The target was a sulfurtransferase from Flavobacteriales. Its binding site lay mostly on helices, where a hydrophobic patch of valine, isoleucine, leucine and tyrosine was bordered by polar and charged side chains.

Target sequence: MKATIIDVRTVEEFKQSSVQGSLNIPVQEIVQHAEEIKNMEGPIIFCCKSGHRSGLATDYFKGLGVDCSNGGSWLDLM

The starting binder was a nanobody: QVQLVESGGGLVQAGGTLKLSCAASGSVSGILAMAWYRQAPGKQRELVASIFYDGITAYADSVKGRFTISKDNAENTLYLRMNSLKPEDTAVYYCKAYVDRGTRLDEYWGQGTQVTVSS

Structure prediction before any mutation:
Amino acid sequence: MKATIIDVRTVEEFKQSSVQGSLNIPVQEIVQHAEEIKNMEGPIIFCCKSGHRSGLATDYFKGLGVDCSNGGSWLDLM
Amino acid sequence: QVQLVESGGGLVQAGGTLKLSCAASGSVSGILAMAWYRQAPGKQRELVASIFYDGITAYADSVKGRFTISKDNAENTLYLRMNSLKPEDTAVYYCKAYVDRGTRLDEYWGQGTQVTVSS
Repeated sequence: MKATIIDVRTVEEFKQSSVQGSLNIPVQEIVQHAEEIKNMEGPIIFCCKSGHRSGLATDYFKGLGVDCSNGGSWLDLM
Repeated sequence: QVQLVESGGGLVQAGGTLKLSCAASGSVSGILAMAWYRQAPGKQRELVASIFYDGITAYADSVKGRFTISKDNAENTLYLRMNSLKPEDTAVYYCKAYVDRGTRLDEYWGQGTQVTVSS
């Protein structure tokens, strides 16, 4: 199963440049999408600019039992 | 700068209750989320519960139904009420704050408070 990449940067950052095929859910809104994210198949990789925002998302969803990891910078996933 | 100070830990019998507090001070505007983590001897630090600025909470499966996270926004104090405590809940409990700076998220940790649950 291929991983789903979720970019937790702002909409503006994502629109400027992002990993092709990745989804944008800003970290400020991530908990409102918790049920959607819990129901996704396969592992989830969260990314952002430096890894801190994606770290919050990763910690939150690991606590919910989601198979996910902190992919760090979106640049490293291109 | 944000300072976090935990209190309320201690020794308690299995089945007992504790309430942890975490007082946040300093530049507390912009707190996006706060959380409790715990670390048992020889284990990695793990998320226990979190609360976002809009009040949405999440819990680790191991504590769901027993622990309640809450925040008093007027006092900038995070709480963890722990009911039905088990020996496996024994750990140092840490308060964490995530501060939204727009394109950056700053993280702050408290010093930790020990919770020991005897059987």

Residues are numbered sequentially along each chain, with no antibody numbering scheme. All structures and binding outcomes here were predicted by computer, and none was measured. Each candidate was made from the best design so far, the baseline, and compared with it.

The first candidate put glutamine in place of Arg104 and lysine in place of Leu105, both in CDR3. Arg104 had grazed the target's Arg53, while Leu105 lay against His52, Arg53 and Leu56 and hydrogen-bonded to His52 through its backbone. Computed binding went down. No reliable pose emerged, but lysine may have been unwelcome beside a positively charged arginine.

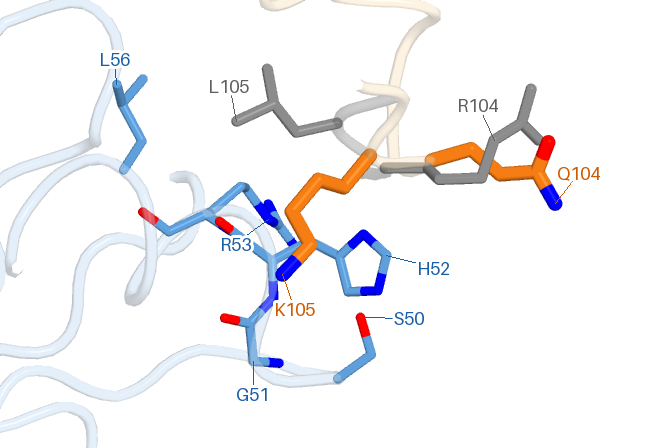
Lys105 and Gln104 overlaid on the baseline pose near the target's His52, Arg53 and Leu56, with old side chains gray, new ones orange and target residues blue. Dashes in these pictures mark polar contacts in a single prediction; only those that persist from model to model count as bonds in the text.

In CDR2, valine went in place of Phe52, whose ring rested on the target's Ile30, Val31, Leu56 and Tyr60. This candidate was predicted to bind far more weakly. It could not be placed with confidence, though valine was probably too small to cover that hydrophobic patch.

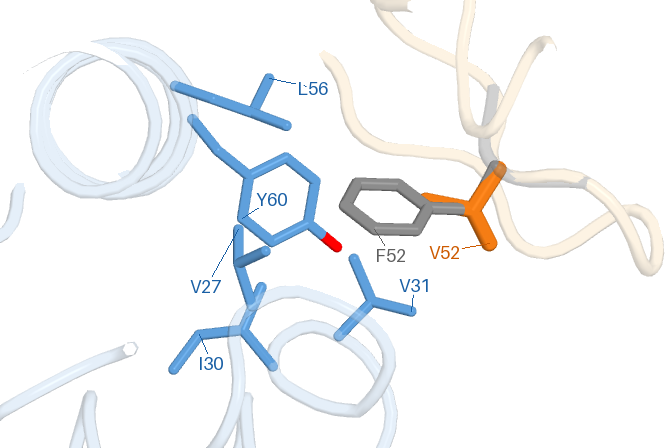
Valine in place of Phe52, overlaid on the baseline pose near the target's Ile30, Val31, Leu56 and Tyr60.

Leucine in place of Phe52 offered the same patch a longer aliphatic side chain. It too scored far below the baseline, and its pose was uncertain. Hydrophobicity alone seemed insufficient, suggesting that the ring's broad, flat shape mattered.

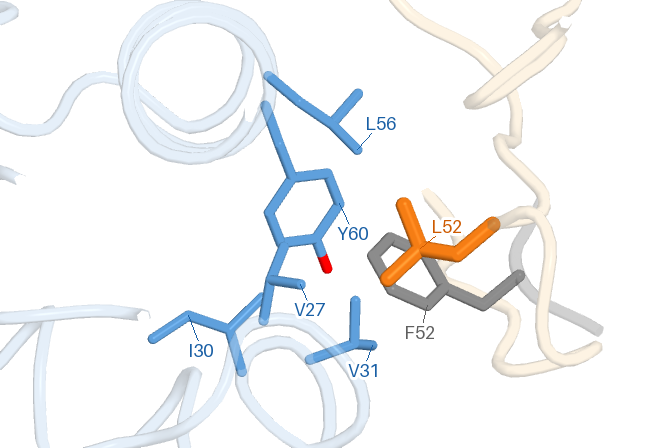
Leucine in place of Phe52, with the target's Ile30, Val31, Leu56 and Tyr60.

Next came valine in place of Leu32 and aspartate in place of Leu105. Leu32, in CDR1, had touched the target's Val27, Gln28 and Leu56, while Leu105 met His52, Arg53 and Leu56. The modelled interaction got weaker. There was no dependable structure, but both edits shortened hydrophobic side chains, and aspartate would be costly to bury.

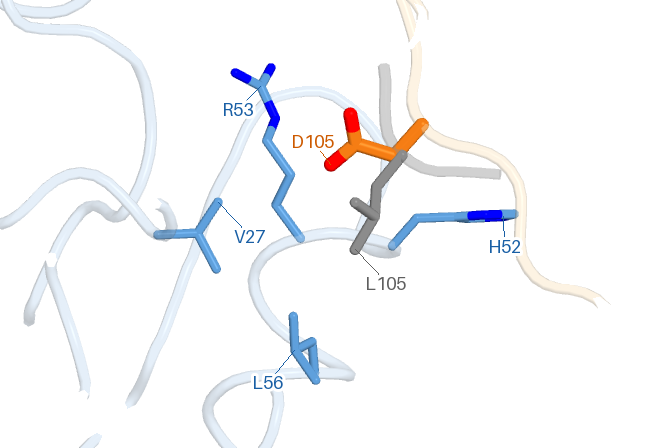
Aspartate in place of Leu105, overlaid on the baseline pose near the target's His52, Arg53 and Leu56.

Methionine in place of Leu32 was paired with arginine in place of Asp100, a CDR3 residue that leaned on the target's Gln28 and hydrogen-bonded to it. The pair was expected to reduce affinity. The new contacts were unclear, although both old residues had touched Gln28, so either edit could have disturbed the fit there.

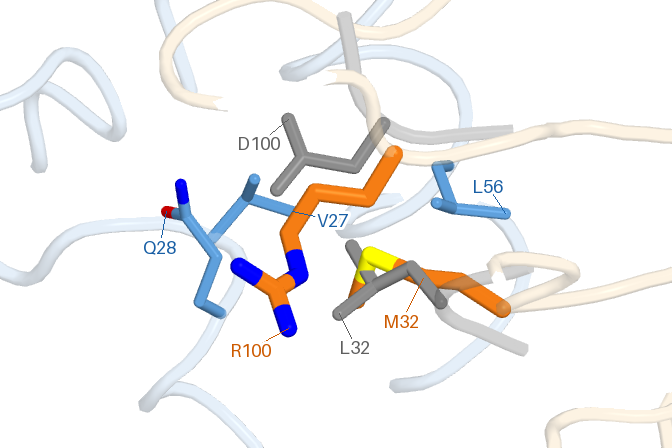
Methionine in place of Leu32 and arginine in place of Asp100, with the target's Val27, Gln28 and Leu56.

Proline was then tried in place of Tyr59, a CDR2 residue that only brushed the target's Gly63 and Leu64. Computed binding went up, and this became the baseline. Pro59 kept just a faint contact with Gly63, but the binder's Gly102 gained a backbone hydrogen bond to the target's Gln28. Proline restricts the backbone, so the benefit may have come indirectly, through how the nanobody sat.

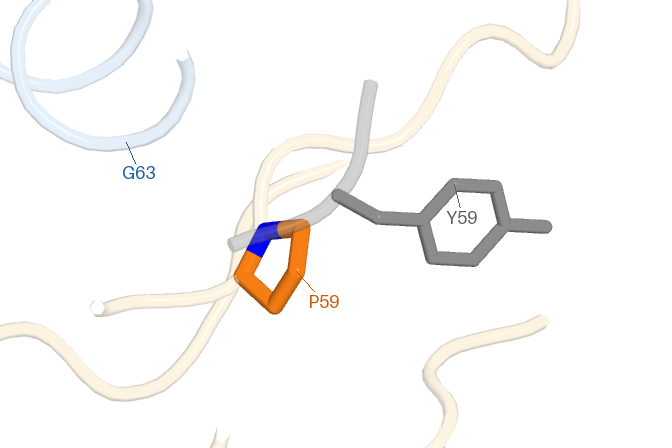
Proline in place of Tyr59, beside the target's Gly63.

With Pro59 retained, glycines went in place of Ile56 and Ala58 in CDR2. In this baseline both touched the target's Tyr60, and Ala58 also met Gly63 and Leu64. The candidate was predicted to bind more tightly, and both edits were carried forward. The glycines hardly reached the target, and the binder's Tyr53 lost a hydrogen bond to the backbone of the target's Gln28, so the contacts did not explain the gain.

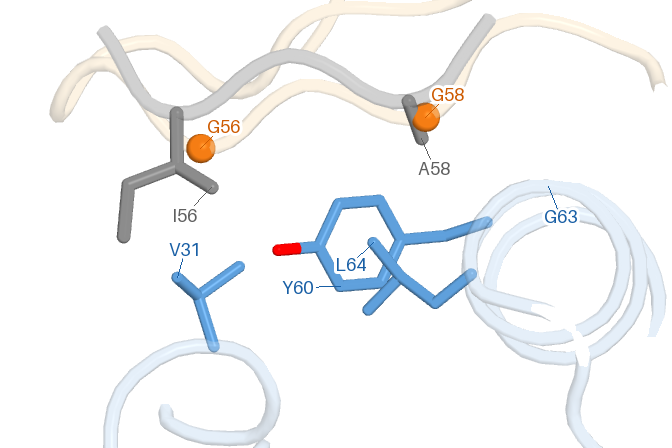
Glycines in place of Ile56 and Ala58, with the target's Val31, Tyr60, Gly63 and Leu64.

Another candidate had tyrosine in place of Phe52, on the hydrophobic patch, and isoleucine in place of Gly58, which skimmed the target's Tyr60, Gly63 and Leu64. The modelled interaction got much weaker. Ile58 pressed against those residues, while Tyr52 kept the ring's other contacts but lost the target's Ile30. A poorly accommodated hydroxyl or crowding by isoleucine could have been responsible.

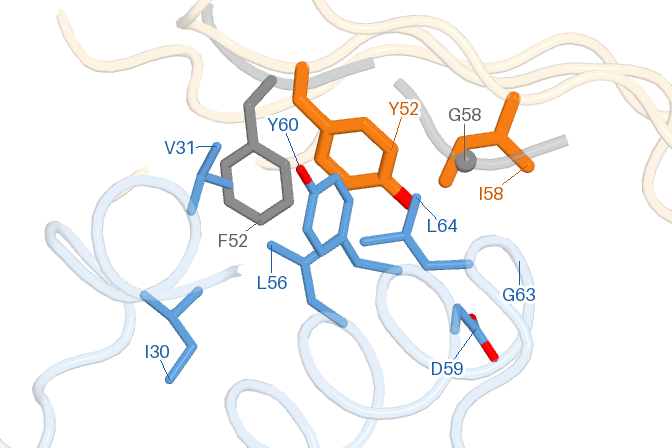
Tyrosine in place of Phe52 and isoleucine in place of Gly58, with the target's Ile30, Val31, Leu56, Tyr60 and Leu64.

Isoleucine returned in place of Gly56, along with proline in place of Gly102 in CDR3. Gly56 had lightly touched the target's Val31 and Tyr60, and Gly102 made backbone hydrogen bonds to Gln28 and Arg53. This scored below the baseline. Ile56 now contacted Val31, which the binder's Asp54 no longer did, and Pro102 kept only the bond to Arg53. Proline has no amide hydrogen to donate, which plausibly cost it the Gln28 bond.

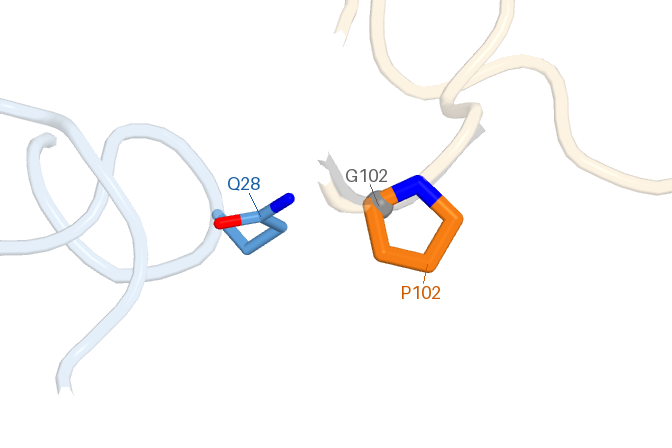
Proline in place of Gly102, beside the target's Gln28.

Serine in place of Gly56, near the target's Val31, came with phenylalanine in place of Asp100, a hydrogen-bond partner of the target's Gln28. Computed binding fell sharply. Ser56 rested on Val31 and Phe100 on Val27 and Gln28, but Asp54 lost its Val31 contact, and neither position 100 nor Gly102 bonded to Gln28. The added packing apparently could not repay those losses.

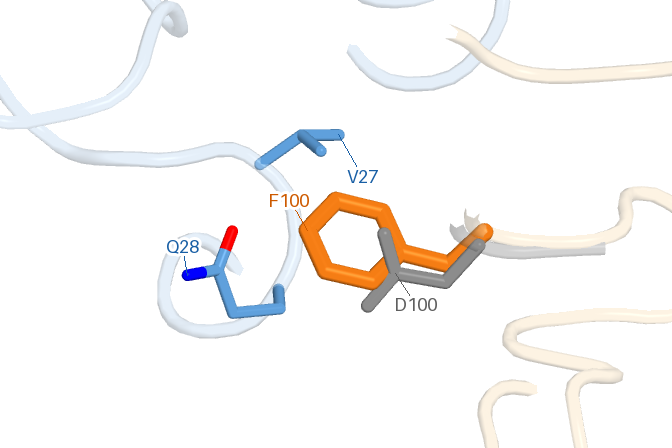
Phenylalanine in place of Asp100, with the target's Val27 and Gln28.

Glutamate in place of Arg104 reversed the charge of a side chain that just reached the target's Arg53. Predicted binding was essentially unchanged, and the baseline stayed. Glu104 made the same marginal contact, suggesting that this position was too peripheral for charge to matter much, and that Lys105 had been the likelier problem in the first candidate.

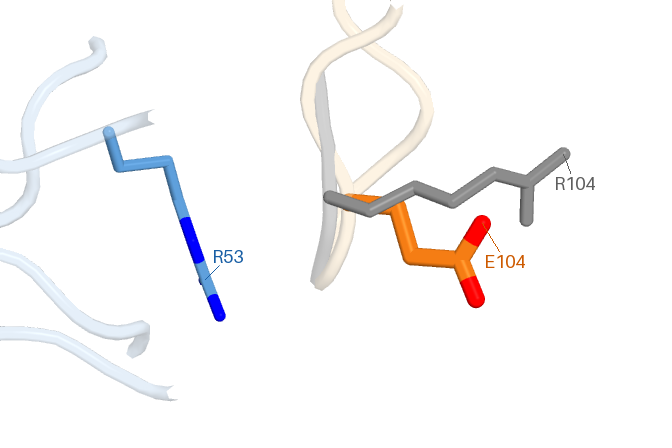
Glutamate in place of Arg104, beside the target's Arg53.

Also in CDR3, glutamine went in place of Tyr98, which lay on the target's Leu56, and lysine in place of Arg104, near Arg53. The candidate was predicted to bind much more weakly. Both new residues kept the old partners, so the contacts gave no clear explanation. Since position 104 had tolerated charge reversal, the loss of an aromatic cover for Leu56 was the more probable cause.

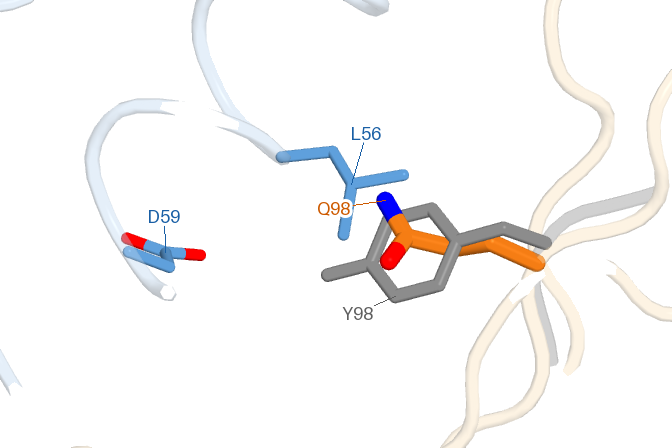
Glutamine in place of Tyr98, with the target's Leu56 and Asp59.

Proline in place of Ala33 was combined with serine in place of Gly102. Ala33, in CDR1, had sat against the target's Leu56, while the Gly102 backbone bonded to Gln28 and Arg53. These edits were expected to reduce affinity greatly. No trustworthy pose was found, but both narrow the available backbone angles and may have distorted their loops.

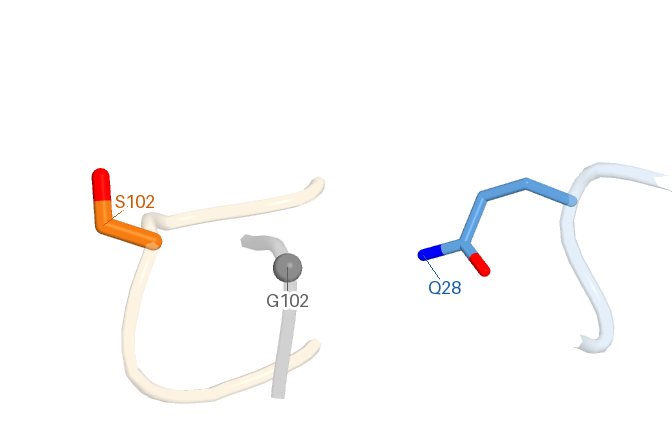
Serine in place of Gly102, overlaid on the baseline pose near the target's Gln28.

Alanine then returned in place of Gly58, together with aspartate in place of Glu107. Gly58 had skimmed the target's Tyr60, Gly63 and Leu64, and Glu107, in CDR3, hydrogen-bonded to His52. The modelled interaction got stronger, and both edits joined the baseline. Ala58 settled against Tyr60 and Gly63, and Asp107 kept the His52 bond. The methyl group may have filled a small gap, or the shorter acid may have held its bond with less flexibility to lose.

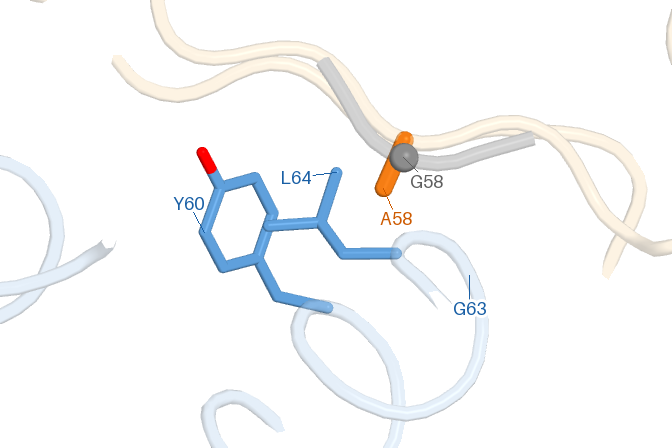
Alanine in place of Gly58, with the target's Tyr60, Gly63 and Leu64.

From there, isoleucine went in place of Phe52, on the hydrophobic patch, and tyrosine in place of Pro59, which grazed the target's Gly63. The result scored far below the baseline and lacked a reliable pose. It removed the ring and undid an earlier gain, so both edits may have contributed.

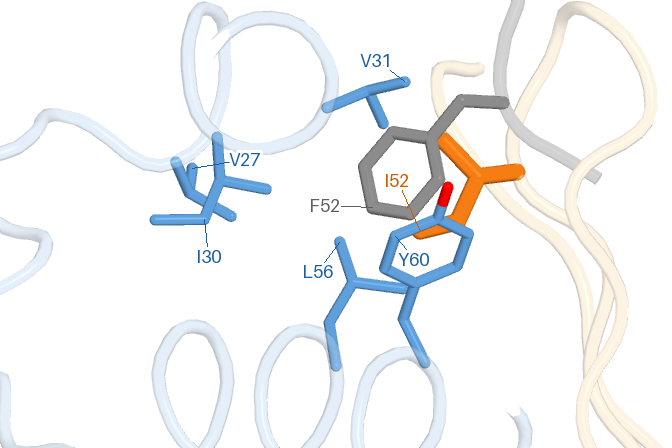
Isoleucine in place of Phe52, with the target's Ile30, Val31, Leu56 and Tyr60.

Isoleucine in place of Phe52 was also paired with tryptophan in place of Tyr98, changing two rings that lay on the target's Leu56. Computed binding dropped steeply, leaving the pose unresolved. Losing Phe52 could have accounted for that by itself, so little could be inferred about tryptophan.

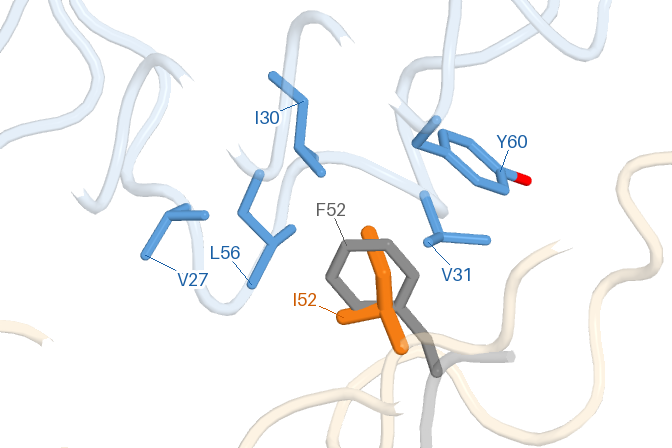
Isoleucine in place of Phe52, among the target's Val27, Ile30, Val31, Leu56 and Tyr60.

Glutamate in place of Gly56, which brushed the target's Val31 and Tyr60, came with asparagine in place of Asp107, which bonded to His52. This candidate was predicted to bind far more weakly. Its contacts could not be established, but a charge beside the hydrophobic patch or a neutral partner for His52 might each have hurt.

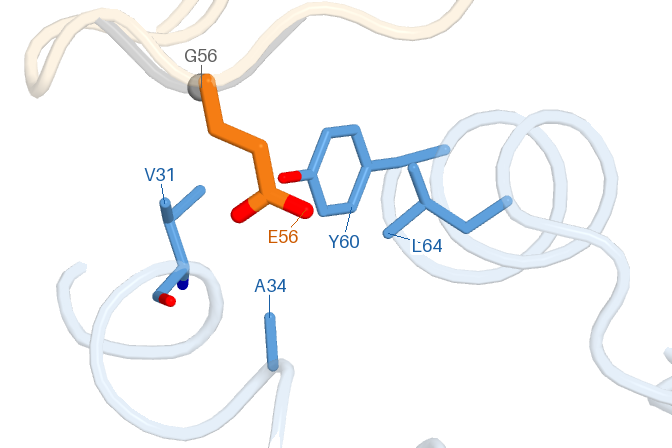
Glutamate in place of Gly56, overlaid on the baseline pose near the target's Val31, Ala34, Tyr60 and Leu64.

The best design overall carried glycine in place of Ile56, proline in place of Tyr59 and aspartate in place of Glu107, with position 58 back at its original alanine. It was predicted to bind far more tightly than the starting nanobody, and its interface was modelled with moderate confidence.

Final sequence: QVQLVESGGGLVQAGGTLKLSCAASGSVSGILAMAWYRQAPGKQRELVASIFYDGGTAPADSVKGRFTISKDNAENTLYLRMNSLKPEDTAVYYCKAYVDRGTRLDDYWGQGTQVTVSS

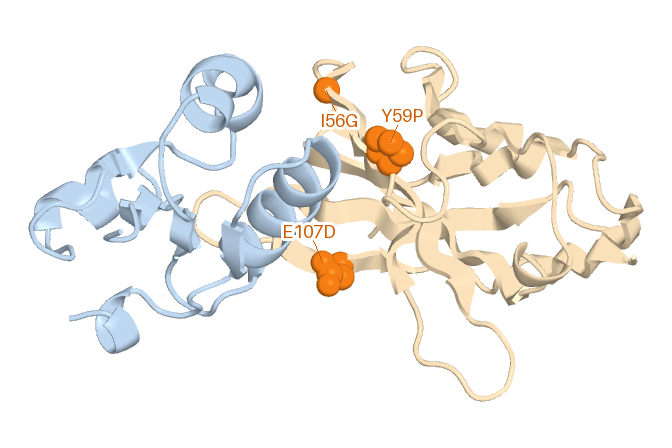
The whole final complex, with the target pale blue, the binder pale orange and the side chains that differ from the start as orange spheres.

For this target, the predictions favored aromatic cover on the hydrophobic patch. The clearest case was the binder's Phe52 on the target's Ile30, Val31, Leu56 and Tyr60, where valine and leucine each did far worse as single edits. Paired edits suggested also keeping the binder's aromatic Tyr98, small Ala33 and hydrophobic Leu105 around the target's Leu56, and its Leu32 against Val27.

At the polar border, the predictions favored hydrogen bonds from CDR3: Asp100 and the Gly102 backbone to the target's Gln28, the Thr103 backbone to Arg53, and Asp107 and the Leu105 backbone to His52. In CDR2 they favored proline at 59 and, less certainly, glycine at 56 and alanine at 58, while binder position 104 accepted either charge. Above all, they argued against replacing Phe52. More tentatively, since these edits never came alone, they argued against charge at binder position 105, bulk at 58 or 100, and proline at 33 or 102.